The target was protein RRP5 homolog isoform X2, from Eriocheir sinensis.

Target sequence: MDFETMLQGSPNSSAVWIQFVSFHLESAEVDKAKAVARRALQVMDAQEEEERLNVWTVLLRLEVLYGGPESVAEAYREALATNDQLKVHLAMAMVYAESENPWRPRGCTSTCPRSSVRS

Starting nanobody, numbered sequentially along the chain: QVQLQESGGGLVQAGGSLRLSCAASGRLAPDSALGWFRQAPGKEREFVAAIIWGGGRTYDADSVKGRFAISRDNAKNTVYLQMNSLKPEDTAVYYCAARRVVTGPYLGGGPDYWGQGTQVTVSS

Modelled complex:
């Protein structure tokens, strides 16, 4: 799959960027996967708030899973500075819940409604 | 494109041990979470244990902590659940399951793939 050609046509599509991240993860290239996510955030238009937040969430997941506490804190601070703070706090809470149980978020049973996120 | 096949279930006396295996057919990305759920008669399916394929980070439900251990064998593309000090309450169908953590959906996006299950029966 030629992601560079796809991105020339759809540079603001988080779905395409996330497929590119996934390609590198499938190749066990975690550093390259992080670099793709960071590049997406440099390339995507600032007004594409939802698409950008999708990529921030992927980057936060990558740092929580493969980075250390300092890289997580840095990514979180950067996300807060460039996005709606409430949405970033909610995304980070979800990412931390996933990191404690990839199947069952903290404070939720198997019957917990999908919208257990509190706004 | 991942298919999961469980094995190793059976009948065992309380206090005994069993080792479940889950063989995956297909490539597992480093952010794949593979794990075990169980469902006892008349109860909802519950999380037991999980392992992240890349790095091997593990997770346990409180009800099995200290008694069950999850592990992997990269060469065989297989995840194991070692079950020790088995109790009648552990009787259930055990399911292997998998999802992608980084690129997959969050909340409400349960496992992407399920095995068909293997019966574990613990008698007193």
């Amino acid at each position: 799959m030629d992601f560079e050609t796809m991105l020339q046509g759809s540079p603001n599509s988080s779905a395409v960027w996330i497929q590119f991240v996934s390609f590198h993860l499938e190749s066990a290239e975690v550093d390259k996967a992080k670099a793709v996510a960071r590049r997406a955030l440099q390339v995507m238009d600032a007004q594409e708030e939802e698409e950008r937040l999708n990529v921030w969430t992927v980057l936060l997941r990558l740092e929580v899973l493969y980075g250390g506490p300092e890289s997580v804190a840095e990514a979180y601070r950067e996300a807060l500075a460039t996005n709606d703070q409430l949405k970033v706090h909610l995304a980070m809470a979800m990412v931390y819940a996933e990191s404690e149980n990839p199947w069952r978020p903290r404070g939720c049973t198997s019957t917990c409604p999908r919208s257990s996120v509190r706004s | 494109q991942v298919q999961l096949q469980e094995s190793g279930g059976g009948l065992v006396q309380a206090g005994g041990s069993l080792r479940l295996s889950c063989a995956a057919s297909g490539r597992l990305a480093p952010d794949s979470a593979l794990g075990w759920f169980r469902q006892a008669p008349g109860k909802e399916r519950e999380f037991v244990a999980a392992i992240i394929w890349g790095g091997g980070r593990t997770y346990d439900a409180d009800s099995v902590k200290g008694r069950f251990a999850i592990s992997r064998d990269n060469a065989k593309n297989t995840v194991y659940l070692q079950m020790n000090s088995l109790k009648p309450e552990d009787t259930a169908v055990y399911y292997c399951a998998a999802r992608r953590v980084v690129t997959g959906p969050y909340l409400g996006g349960g496992p992407d793939y399920w095995g068909q299950g293997t019966q574990v029966t613990v008698s007193s």

All structures and outcomes here were predicted by a model, and none was measured experimentally.

## R100->N

The R100->N mutant, in CDR3, was far less likely to bind than the starting nanobody, by the model. The arginine had formed a hydrogen bond with target S22 and a salt bridge with target E26. Asparagine is shorter and neutral, so it probably could not replace that pairing. The mutant could not be placed reliably on the target, and the starting design remained the parent sequence, the one on which the next mutant was built.

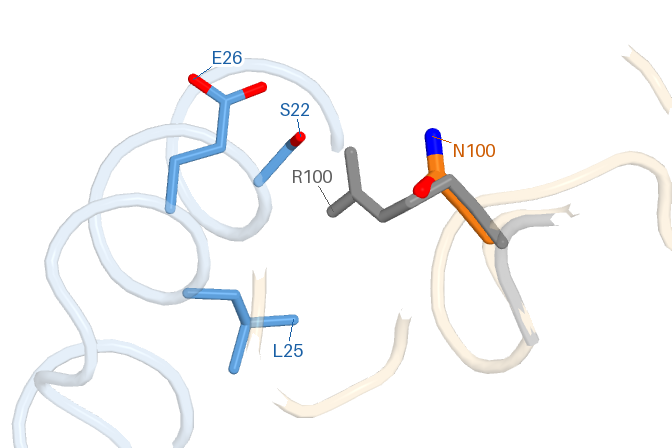
R100->N, with the old side chain in gray, the new one in orange, and target S22, L25 and E26 in blue. Here and below, any dashes link polar atoms that lie close in one sampled model; some don't hold up in repeat predictions, and the text doesn't count them.

## A97->L/V102->W

The CDR3 pair A97->L/V102->W underperformed badly in silico. A97 had only grazed target W103, while V102 nestled against target L25, R61 and L62, its backbone hydrogen-bonded to R61. No dependable complex emerged. Crowding was a plausible cause, though neither mutation was tested alone.

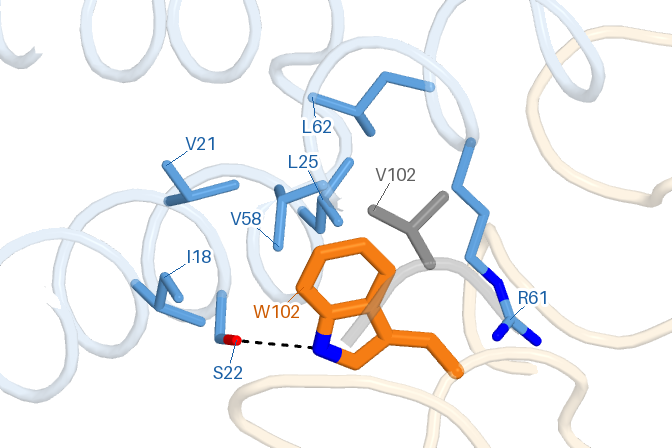
V102->W among target I18, V21, S22, L25, V58, R61 and L62.

## T103->N

The calculation strongly disfavored T103->N. This CDR3 threonine had rested against I18 and S22 on a target helix. Asparagine is more polar and lacks threonine's methyl group, which may have suited I18, but the mutant's position was too uncertain to confirm this.

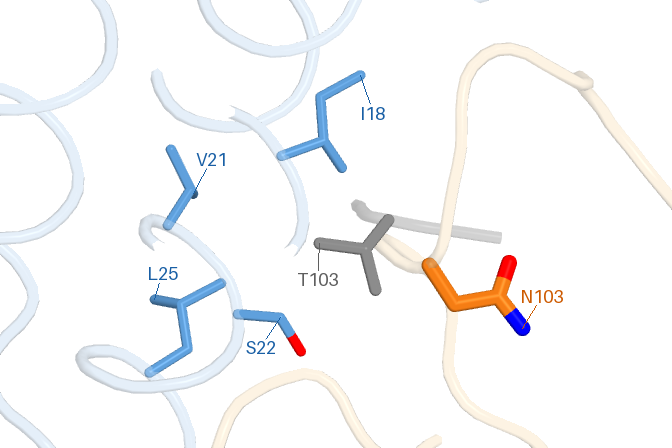
T103->N beside target I18, V21, S22 and L25.

## T103->I

T103->I also fell far below the parent sequence in silico, with no trustworthy binding geometry. Isoleucine keeps threonine's branching but is larger and has no hydroxyl. Extra hydrophobic bulk was apparently no substitute for threonine's fit against target I18 and S22.

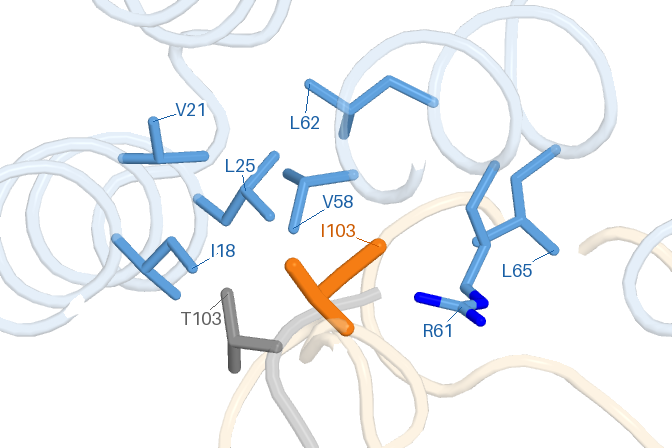
T103->I with target I18, V21, L25, V58, R61, L62 and L65.

## A50->I

In CDR2, A50->I made binding less likely, by the model. The alanine had lain against target W103. The new contacts could not be established, but a branched side chain may have taken up room that the tryptophan ring needed.

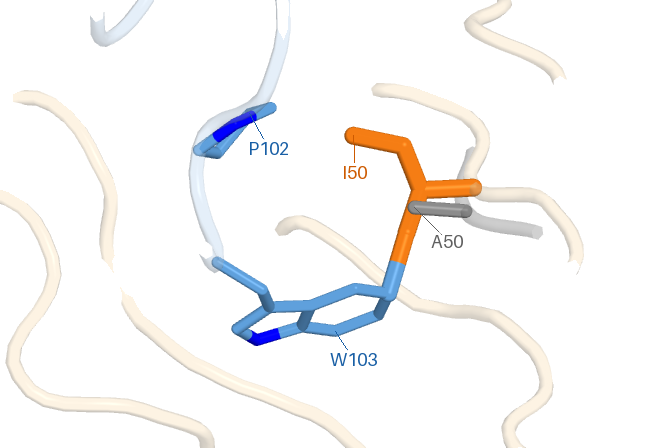
A50->I near target P102 and W103.

## D31->E

The CDR1 mutation D31->E was heavily disfavored by the calculation. D31 had touched target L25 and hydrogen-bonded through its backbone to target Y66. Glutamate keeps the charge and adds just one methylene, yet the mutant found no convincing placement. The old contacts did not explain so large a drop.

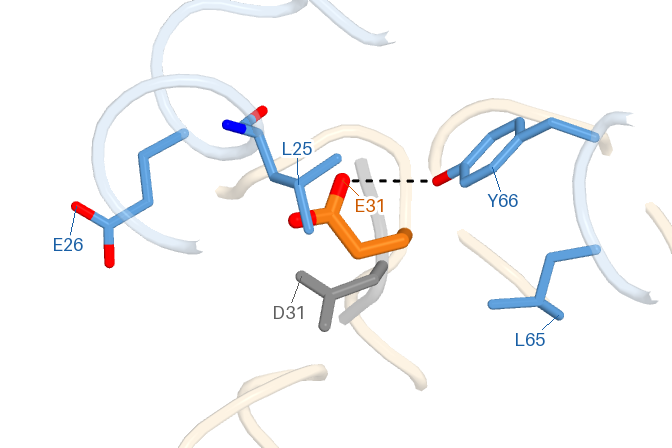
D31->E alongside target L25, E26, L65 and Y66.

## V101->G/Y106->G

With V101->G/Y106->G, the nanobody greatly underperformed in silico. The V101 backbone had hydrogen-bonded to target R61, and Y106 had leaned on target M94. Glycines remove side-chain packing and could have loosened CDR3, but the complex was unresolved and the two effects could not be separated.

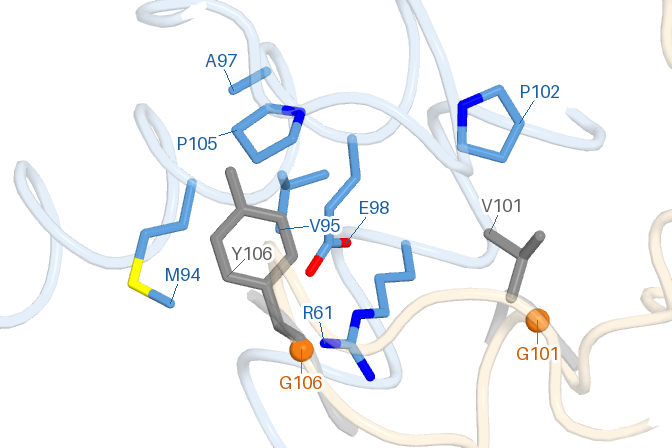
V101->G/Y106->G with target R61, M94, V95, A97, E98, P102 and P105.

## G35->W

The model rated G35->W, at the end of CDR1, much less likely to bind. The glycine had sat just within reach of target W103. No reliable arrangement was found for the mutant, perhaps because its new ring competed for the space that the target's tryptophan occupied.

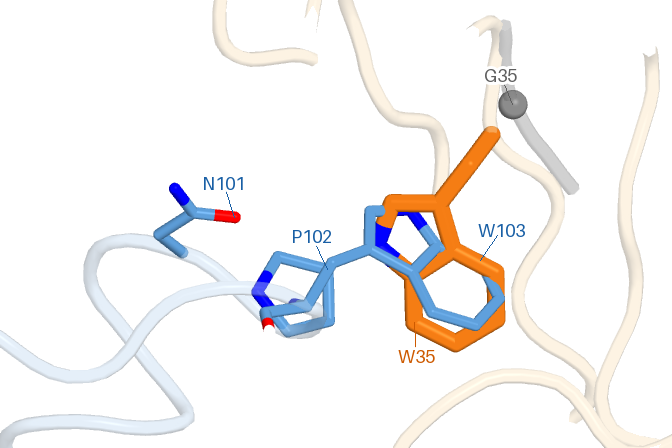
G35->W laid onto the parent sequence's pose, near target N101, P102 and W103.

## T103->S

T103->S was disfavored by a wide margin in the calculation, and its docking was uncertain. Serine keeps the hydroxyl but drops the methyl. Together with the asparagine and isoleucine results, this suggested that the surface at target I18 and S22 suited threonine's particular mix of size, branching and polarity.

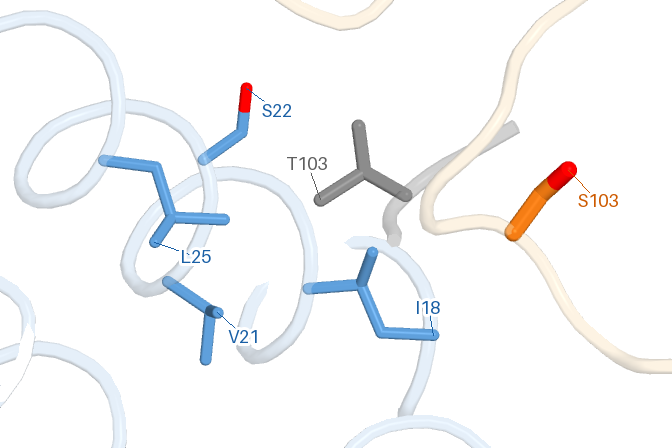
T103->S next to target I18, V21, S22 and L25.

## V101->D

V101->D underperformed severely in silico, leaving the parent sequence still unchanged. V101 had bonded to target R61 through its backbone, which aspartate could in principle also do, so that contact did not explain the loss. With no credible complex to inspect, a distorted loop or a partly buried charge remained only guesses.

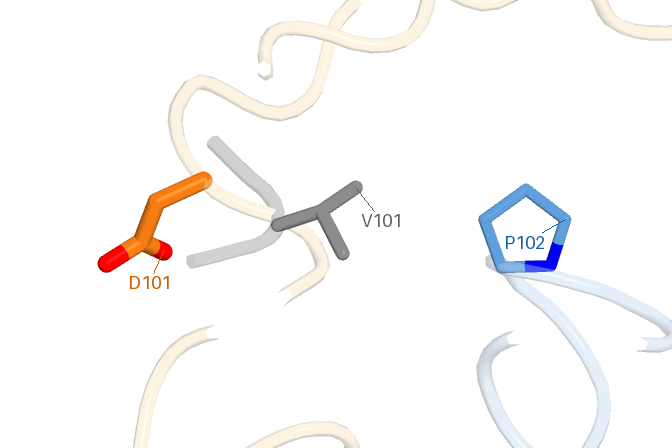
V101->D laid onto the parent sequence's pose, beside target P102.

## P30->A

The calculation strongly favored P30->A, in CDR1, and this mutant became the parent sequence. Proline had pressed against target L25 and A28. With alanine, the nanobody shifted and formed a backbone-to-backbone hydrogen bond with L25, while keeping its backbone bond to target Y66. Proline has no amide hydrogen and restricts the backbone, so replacing it plausibly allowed the new bond.

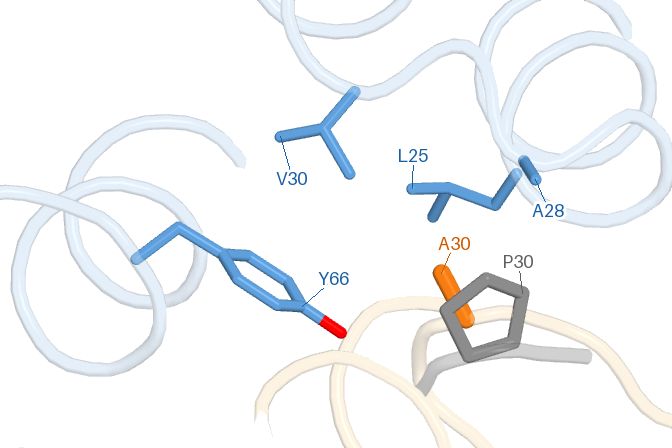
P30->A with target L25, A28, V30 and Y66.

## G55->V

G55->V, in CDR2, outperformed the new parent sequence in silico and was carried forward. Glycine had made no lasting contact, whereas valine reached target Y66, and binder A30 also settled against that residue. Covering more of the aromatic ring with nonpolar surface was the likely benefit.

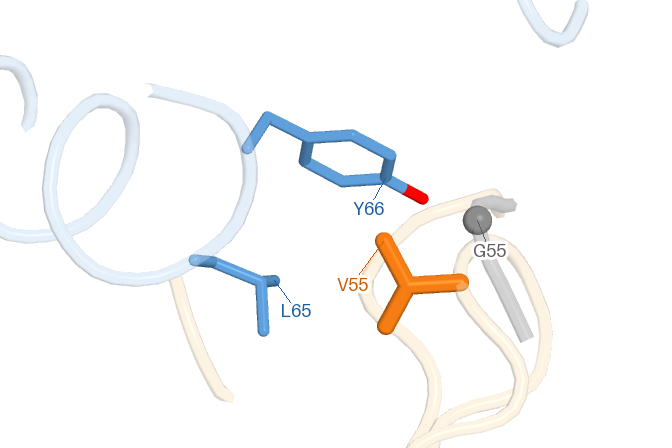
G55->V near target L65 and Y66.

## A30->S

By the model, A30->S made binding more likely, and it joined the parent sequence. Serine preserved the backbone bond with target L25 and both touched and hydrogen-bonded to target Y66. Elsewhere, binder D31 regained its backbone bond to Y66, and binder L107 its contact with target M94. Serine seemed to offer alanine's free backbone amide plus a useful hydroxyl.

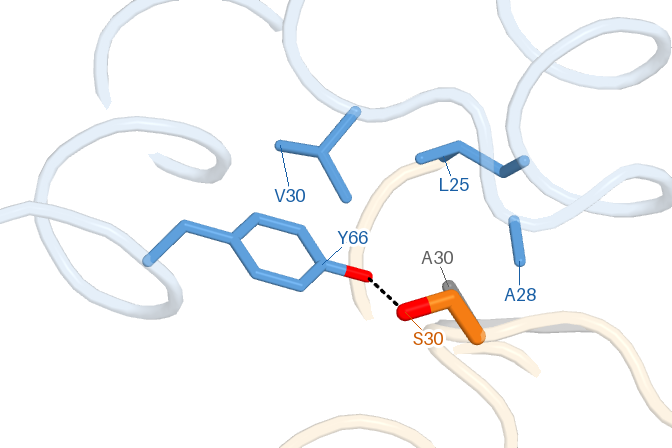
A30->S among target L25, A28, V30 and Y66.

## Y106->K

The CDR3 mutant Y106->K performed about the same as the parent sequence in silico and was not kept. By this stage the tyrosine only brushed target R61 and E98, and lysine found no stable partner. Binder L107 moved from target M94 to N54, and binder D112 gained a hydrogen bond to target W103. Meanwhile, binder G104 and P111 lost their respective contacts with target R61 and W103. The gains and losses may have cancelled out.

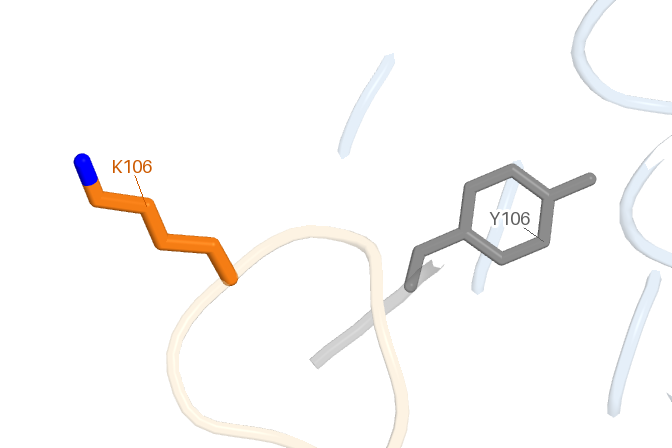
Y106->K, with the old binder laid onto the new pose and no target residue close enough to draw.

## A33->S/D112->I

The calculation favored A33->S/D112->I, and both mutations entered the parent sequence. In CDR1, A33 had touched target P102 and W103, while serine lay against W103 and hydrogen-bonded to it. In CDR3, D112 had lacked a consistent partner, while isoleucine added nonpolar contact with the same tryptophan.

The nanobody also repositioned, bringing its V101 onto target P102 and its Y106 onto target I18 and N54. Binder G104, L107 and P111 let go of target R61, M94 and W103, respectively. This mutant alone could not divide the credit between its mutations.

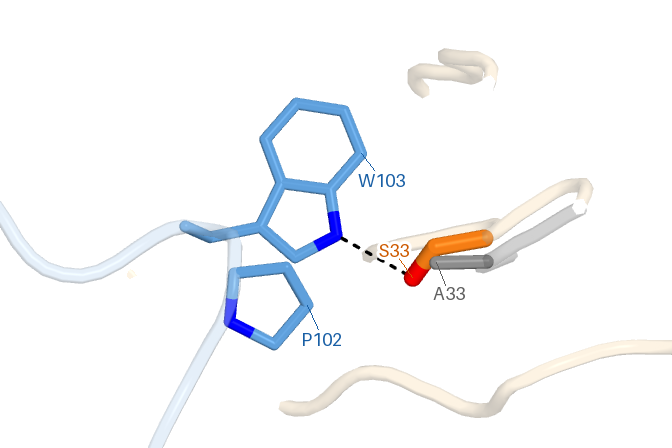
A33->S beside target P102 and W103.

## S33->A

The reversion S33->A, with I112 retained, underperformed in silico, so serine stayed. Alanine contacted target P102 in place of serine's packing and hydrogen bond with W103. The complex shifted, separating binder F47 from target N101 and binder L107 from target Q19. This indicated that the hydroxyl mattered alongside I112, probably by securing W103.

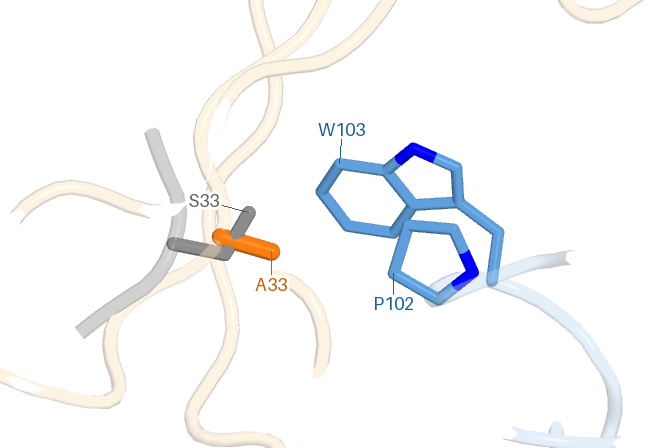
S33->A with target P102 and W103.

## Y106->E

Y106->E was about as likely to bind as the parent sequence, by the model, and was not adopted. Tyrosine had spread across target I18, N54, T57 and V58, whereas glutamate sat near the like charge of target E98. Binder L107 traded target I18 and Q19 for N54. These contacts did not explain why the mutation cost so little.

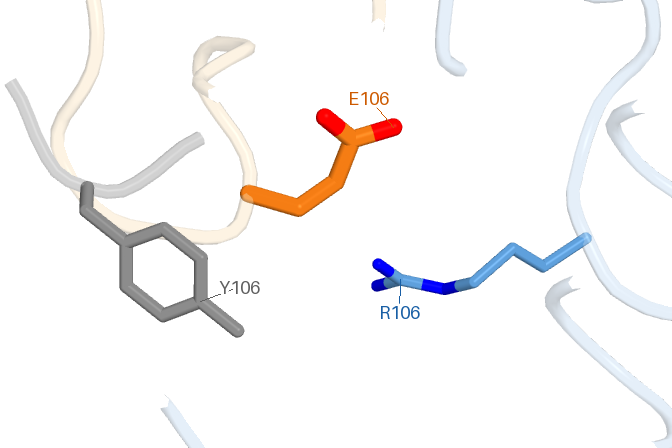
Y106->E near target R106, with the old binder laid onto the new pose.

## The final design

The best design carried P30->S/A33->S/G55->V/D112->I. It far outperformed the starting nanobody in silico, and its interface was predicted with confidence.

Final sequence: QVQLQESGGGLVQAGGSLRLSCAASGRLASDSSLGWFRQAPGKEREFVAAIIWGVGRTYDADSVKGRFAISRDNAKNTVYLQMNSLKPEDTAVYYCAARRVVTGPYLGGGPIYWGQGTQVTVSS

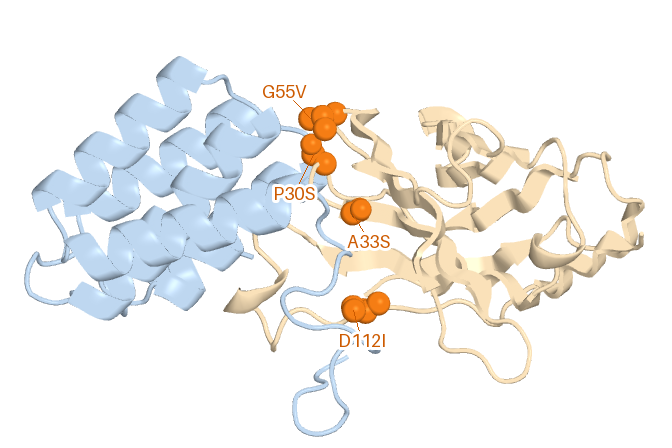
The final complex, with the target in pale blue, the binder in pale orange and the side chains changed from the start as orange spheres.

## What this target wants

Around target L25 and Y66, the predictions favored a small residue with a free backbone amide at binder position 30, with serine the best tried. They also favored valine at 55 against the tyrosine, and aspartate over glutamate at 31.

Target W103 was surrounded by binder S33, F37, F47, A97, R99 and I112. The preferred combination was a small hydrogen-bonding side chain at 33 with a nonpolar one at 112. Added bulk at 35 or 50 was disfavored, as was enlarging 97 and 102 together.

Along the target's helices, the predictions favored keeping the core of CDR3: a long, positive R100 for target S22 and E26, a compact, hydrophobic V102 for target L25, R61 and L62, and T103 for target I18 and S22. Binder position 106 tolerated lysine or glutamate. The changes to avoid in this loop, by the model, were asparagine at 100, aspartate at 101, paired glycines at 101 and 106, and even close relatives of threonine at 103.